Scientist: What surface of the target does this antibody Fv cover?

Colleague: It spans several strands, their adjoining loops and one side of a helix, where greasy side chains lie among charged ones. The target is a DUF6894 domain-containing protein from Rhizobiaceae. Every structure and outcome here is a model's prediction, plausible but untested by experiment.

Scientist: The target sequence is MTKYFFRVKLPDGSVQESFEAEFATSAEARSEAVRAAREMVSDGLWHGQPLANETFEIVSEEGETIEEVPFQSVVNFD

The starting Fv is VH: QVQLVQSGAEVKKPGASVKVSCKASGYSIMLIAIHWVRQAPGQGLEWIGEFQAAFGRANYNEKFKSKATMTVDTSTNTAYMELSSLRSEDTAVYYCASLANSGSYRGLDYWGQGTLVTVSS VL: DIQMTQSPSSLSASVGDRVTITCSASSSIKYSYWYQQKPGKAPKLLIYDTSNLQSGVPSRFSGSGSGTDYTFTISSLQPEDIATYYCQQSDSKPRTFGQGTKVEIK

The two are predicted to dock like this:
């Protein structure tokens, strides 16, 4: 199990919130992060506070960004 | 500016259960992990576990695995910890806390005010 | 589980004194964390990743160390620094704290 850091980045590059979680591989961490981002959008986090410009980001223990999931990329506006 | 506000003090008899709430405001609970820490009177801090709402995952300290159950209700932005089969040694202040720190992913930066649970016959 | 052992368990010092608290881990860790707790209040994070000051923390607080041995220092003790201080490791689960060091003014 390897530690990964998950954070929400604003367009200016600043970080709003963060937490750590462990996954067996970076591919698993990325897959779970994409699923979590979709759930956040689907759960109505857009009500009154849209997530259009924020990015859900996976960072390695060494500080390297492994994956970025823009909330815009998973949003369905009907 | 995450704020964590906990439910009020509880007095319970041995064998009962209690559910402590931790309401997050200023940010979605889906975007943080909620940690639970206890402090018995005059004692140090003990990590009970964490719940990661984004992944639906709980990680428990083995010492508390049969005692504590952590959950989250995303619709009310509230974390819960239920303590079962209470005994007098479960008397403590219970804190919720979060790692939401831009400079550190591992430090507990935001803390609730604490909930005193007293177990007495 | 990684045990964190603080020393001393309590101390009494004068305003302006240098105060040093040590924390020893039962096995090697990457980083230590230091918290201040005043009576009736939740802990407050002061030092993260061994040596970095949390935002808004006075520069008289500092941390250092590596491996199993970590140190927290108050360069010039102030009256408002009366509190209990805890070290913590987050390198492995369960996350563990030292037993605390109570700091008082003479």

Numbering runs sequentially along each chain. H: and L: mark the antibody's heavy and light chains, and target residues have no prefix. What does L:R95->Y do?

Colleague: Predicted binding is about level, so the start remains the working design. This CDR-L3 position trades a salt bridge with E20 for a hydrogen bond to it, suggesting the charge is dispensable.

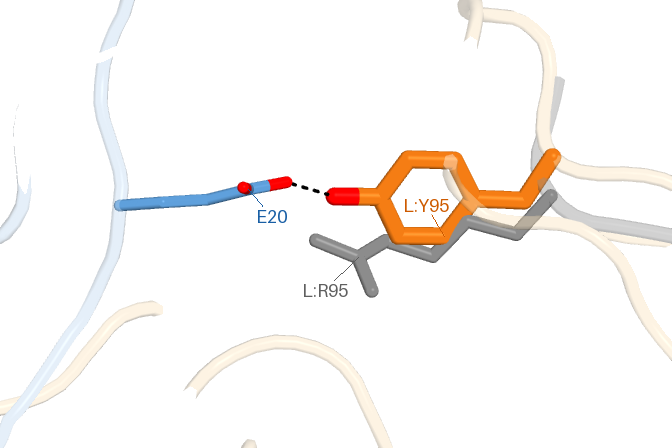
L:R95->Y beside E20, with old side chains gray, new ones orange and target residues blue. In every panel, a dashed line is a polar contact in that particular model; the text counts only contacts that most of the models share.

Scientist: And H:L31->F?

Colleague: That is a far poorer predicted binder. The CDR-H1 leucine rests against V8 and M40. Phenylalanine is also hydrophobic, yet the model cannot place this design reliably, leaving the cause unclear.

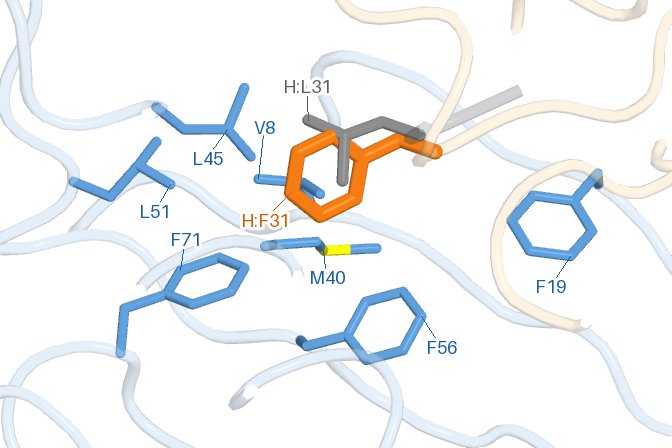
H:L31->F overlaid on the earlier pose, near V8, M40 and F71.

Scientist: How about H:Y27->S + H:F55->M + L:S90->F?

Colleague: It falls far behind in the prediction, with no dependable pose. Previously H:Y27 lay against Q16, L:S90 grazed K3, and H:F55 in CDR-H2 nestled among F6, F19, A21, E32 and A36. Losing that well-surrounded ring may hurt, but the edits cannot be separated.

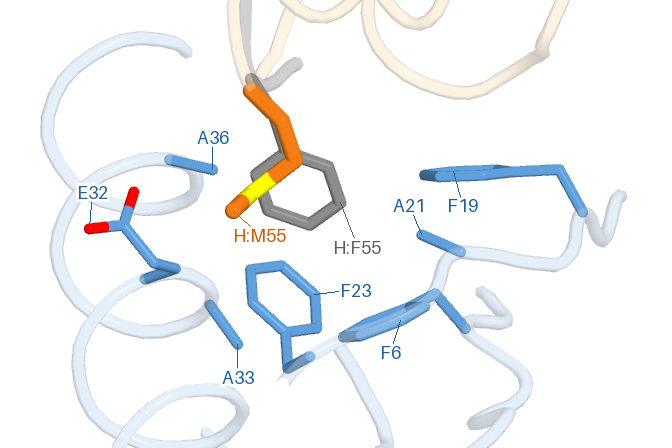
H:F55->M overlaid on the earlier pose, among F6, F19, A21 and A36.

Scientist: What of H:L31->F + H:I32->V + H:A100->Y?

Colleague: It is predicted to bind more weakly. H:I32 and H:A100, the latter in CDR-H3, only brushed E17. The new placement is uncertain, and the phenylalanine already fared badly alone.

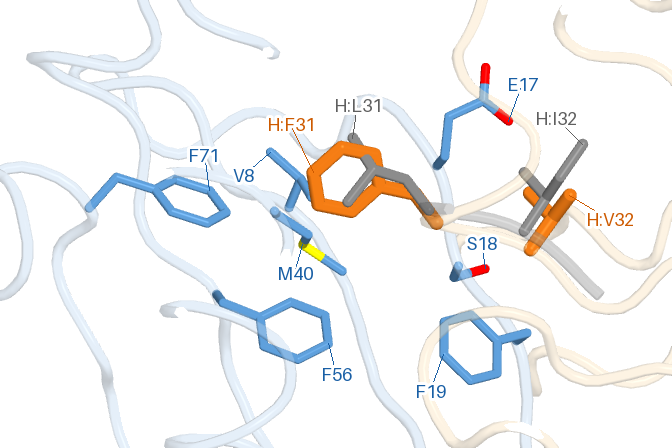
H:L31->F + H:I32->V overlaid on the earlier pose, near V8, E17 and M40.

Scientist: What happens with H:E50->K?

Colleague: Predicted binding is much weaker. This CDR-H2 glutamate hardly reaches E20. Lysine might seem a natural partner for that acid, but no reliable pose emerges. Perhaps the glutamate supports the antibody's own loops.

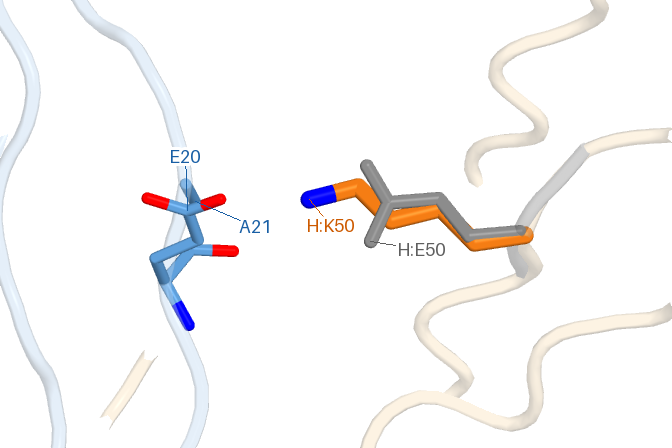
H:E50->K overlaid on the earlier pose, near E20 and A21.

Scientist: And H:R106->W + L:S90->Y?

Colleague: The pair comes out behind in the prediction. In CDR-H3, tryptophan keeps arginine's contact with F5 and adds E17 and F19, but forfeits the salt bridge to E20. L:Y90 finds no lasting partner. The extra packing apparently fails to offset the losses.

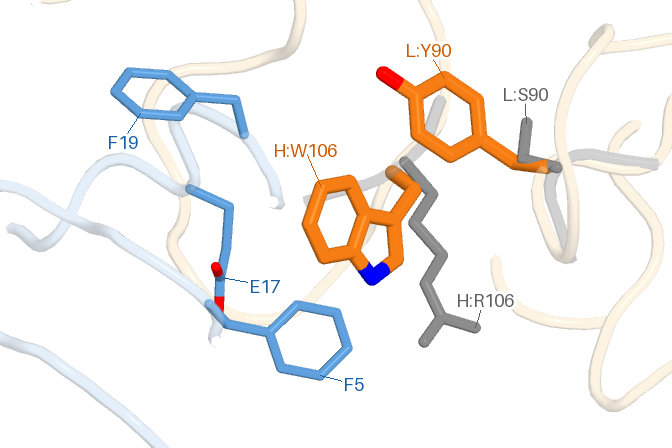
H:R106->W + L:S90->Y near F5, E17 and F19, with the old binder overlaid on the new pose.

Scientist: What about H:I32->R + L:S92->P?

Colleague: This is a much poorer predicted binder, with no trustworthy pose. The original residues only skimmed E17 and K3, respectively. Arginine might crowd CDR-H1, or proline might distort CDR-L3.

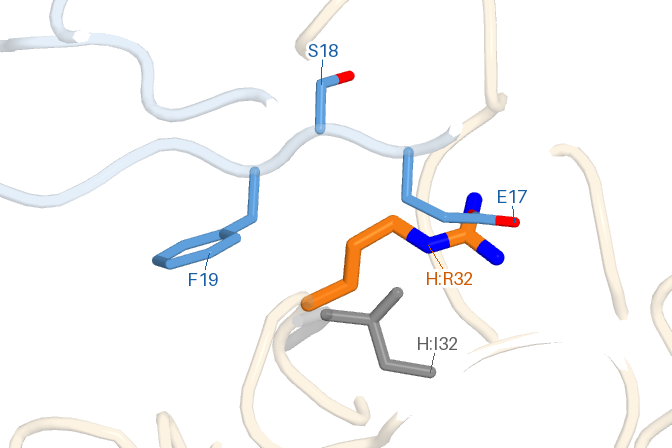
H:I32->R overlaid on the earlier pose, near E17, S18 and F19.

Scientist: How does H:I32->G + L:S90->K + L:R95->Y fare?

Colleague: It comes out ahead in the prediction and becomes the working design. H:G32 lightly touches E17 and F19, L:K90 makes a backbone hydrogen bond to K3, and L:Y95 hydrogen-bonds to E20. The pose shifts: H:R106 leaves F5, while H:N101 gains hydrogen bonds to S18 and packing against F19. Glycine may make room for this, though no edit can claim the credit alone.

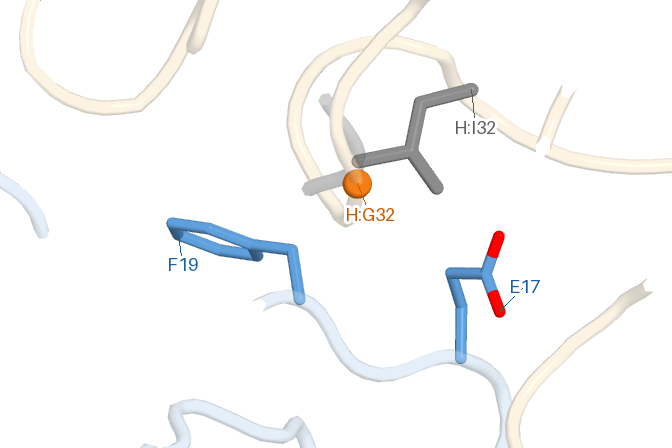
H:I32->G beside E17 and F19.

Scientist: From there, what does H:Y105->D + H:G107->N do?

Colleague: It is predicted to bind far more weakly, and its placement is unresolved. H:Y105 lay against R7 and S18, while H:G107 had no stable contact. Aspartate removes a broad ring and adds charge near an acidic target, and replacing glycine may strain CDR-H3.

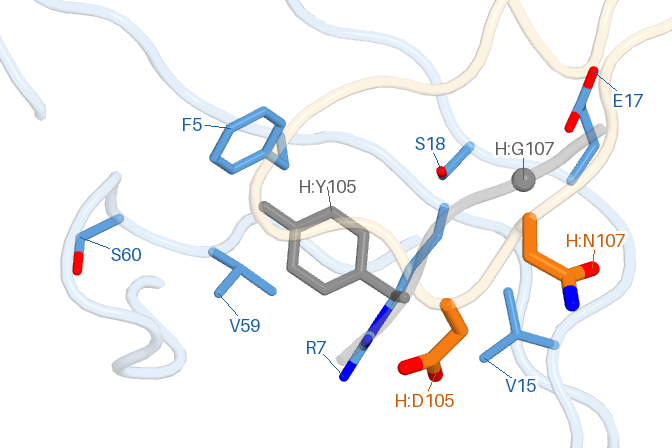
H:Y105->D + H:G107->N overlaid on the earlier pose, near R7, E17 and S18.

Scientist: And H:Q52->Y + H:A54->L + H:F55->Y?

Colleague: The prediction puts it far behind, without a credible pose. All three original residues touched F19, and H:Q52 also hydrogen-bonded to the E20 backbone. Enlarging them together may overfill a snug site.

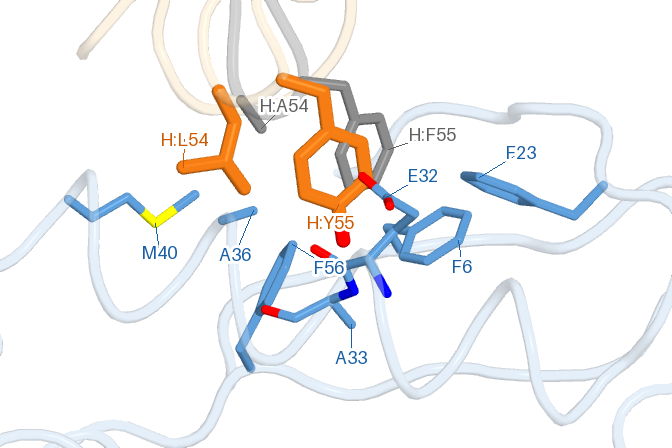
H:A54->L + H:F55->Y overlaid on the earlier pose, near F6, A36 and M40.

Scientist: What about H:L31->Y?

Colleague: It is a better predicted binder, and the working design takes it on. Tyrosine keeps V8, E17 and M40, gives up Q16 and reaches F71, while H:S102 gains contact with F5. The ring seems to fill this hydrophobic patch more fully. Phenylalanine's poor showing could reflect its missing hydroxyl or the different residues then around it.

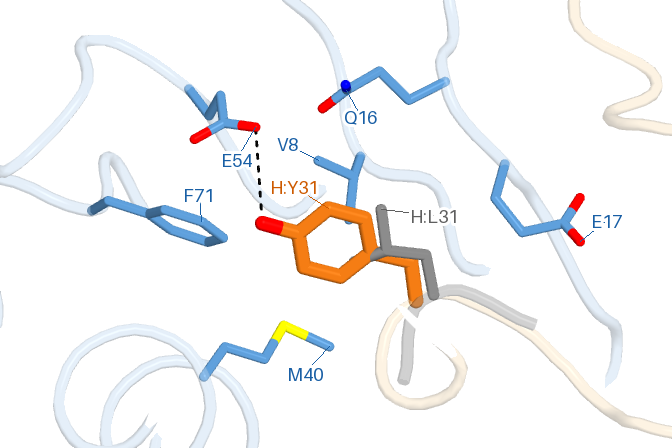
H:L31->Y among V8, M40, E54 and F71.

Scientist: How does H:Y31->G + H:L108->F compare?

Colleague: Predicted binding drops sharply. Glycine only grazes the patch tyrosine filled, and H:F108 in CDR-H3 loses leucine's contact with E17. The pose moves, separating H:M30 from D43 and costing H:N101 its F5 contact and a hydrogen bond to S18. Lost packing is a likely contributor.

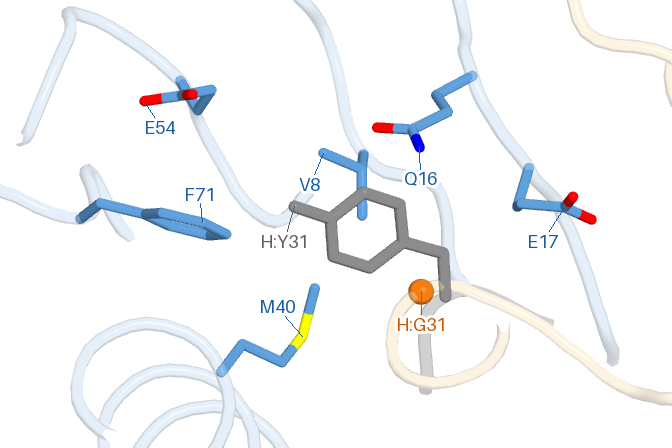
H:Y31->G near V8, M40 and F71.

Scientist: And H:F55->I + H:R57->P + L:K90->R?

Colleague: It trails far behind in the prediction, with no settled pose. The edits replace the ring lodged between F6, F19 and the helix, an arginine touching F23 and the E22 backbone, and the lysine at K3. Branched isoleucine may fit the ring's space badly, though proline could also bend CDR-H2.

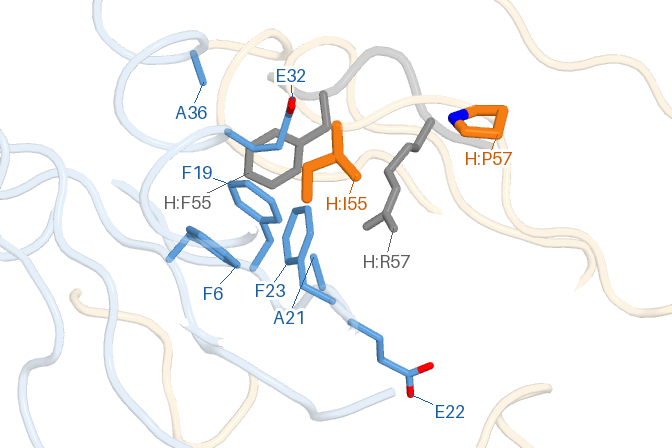
H:F55->I + H:R57->P overlaid on the earlier pose, near F6, F19, E22 and F23.

Scientist: What does H:Y105->N + L:Y95->P give?

Colleague: A far poorer predicted binder. Asparagine abandons tyrosine's packing on R7 and V15 and merely brushes F5, while proline cannot hydrogen-bond to E20. H:N101 again loses contacts with F5 and S18. A new salt bridge from L:K30 to E61 apparently cannot compensate.

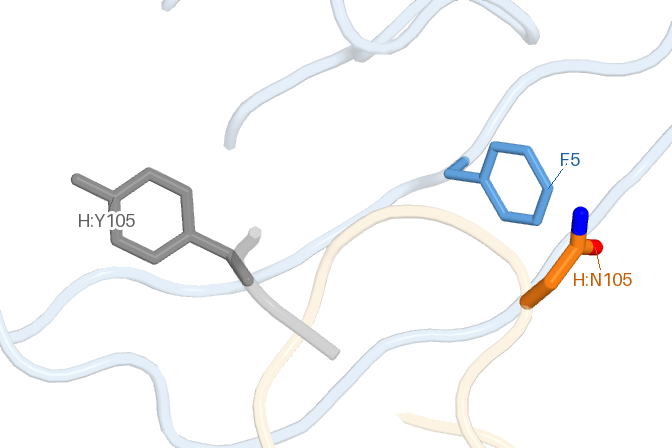
H:Y105->N near F5, with the old binder overlaid on the new pose.

Scientist: What about H:Y31->L + H:G103->L + H:Y105->G?

Colleague: It is predicted to bind much more weakly. H:L31 no longer reaches F71, and H:G105 touches nothing consistently. H:L103 picks up F5, but H:S102 loses it, and H:A54 and H:N101 come away from F19. Tyrosine already beat leucine at H:31, so that reversal probably contributes.

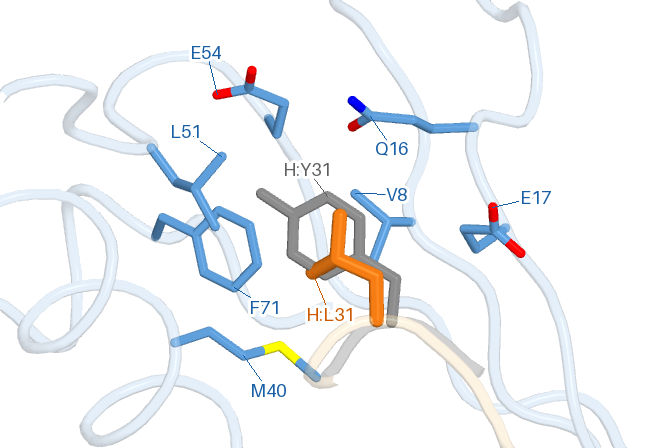
H:Y31->L near V8, M40 and F71.

Scientist: And H:A54->P + H:R57->S?

Colleague: It is predicted to bind more tightly and becomes the working design. Proline keeps F19 and adds M40, while serine gives up arginine's contacts with E22 and F23. H:Y27 and H:Y31 leave E17 for Q16 and L10, respectively, H:Q52 leaves A21, and framework H:T74 gains a hydrogen bond to D43. Proline's compact ring may fill a gap and steady the loop, though neither edit appears alone.

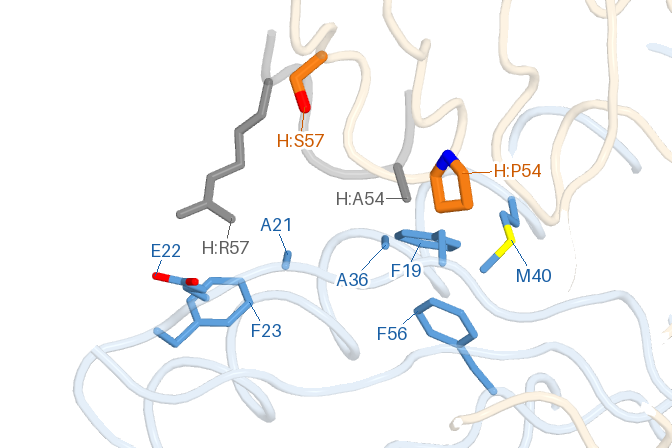
H:A54->P + H:R57->S near F19, E22, F23 and M40.

Scientist: Which design is best overall?

Colleague: This last one, a far better predicted binder than the start, with a confidently modelled interface. It carries H:L31->Y + H:I32->G + H:A54->P + H:R57->S + L:S90->K + L:R95->Y.

Its sequence is VH: QVQLVQSGAEVKKPGASVKVSCKASGYSIMYGAIHWVRQAPGQGLEWIGEFQAPFGSANYNEKFKSKATMTVDTSTNTAYMELSSLRSEDTAVYYCASLANSGSYRGLDYWGQGTLVTVSS VL: DIQMTQSPSSLSASVGDRVTITCSASSSIKYSYWYQQKPGKAPKLLIYDTSNLQSGVPSRFSGSGSGTDYTFTISSLQPEDIATYYCQQKDSKPYTFGQGTKVEIK

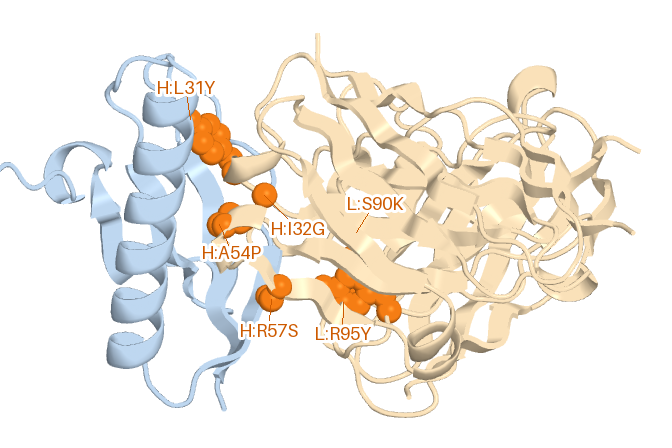
The final complex, with the target pale blue, the binder pale orange and side chains that differ from the start as orange spheres.

Scientist: So what does this target want from a binder?

Colleague: The predictions favor hydrophobic packing between its strands and helix. Tyrosine at H:31 has the clearest support, covering V8, L10, M40 and F71 and, in the final model, hydrogen-bonding to E54. Phenylalanine at H:55 sits among F6, F19, F23 and A36, with compact proline at H:54 bridging F19 and M40, and H:M30 against E39 and M40.

Polar partners suit the neighboring surface: H:N101 at S18, and H:Q52, L:K93 and L:Y95 at E20. The favored design also has glycine at H:32 and tyrosine at H:105, against V15.

The predictions disfavor lysine at H:50 and, at least in the starting context, phenylalanine at H:31. They also argue against replacing H:F55 or H:Y105 and adding bulk throughout CDR-H2, though that evidence comes only from combined edits.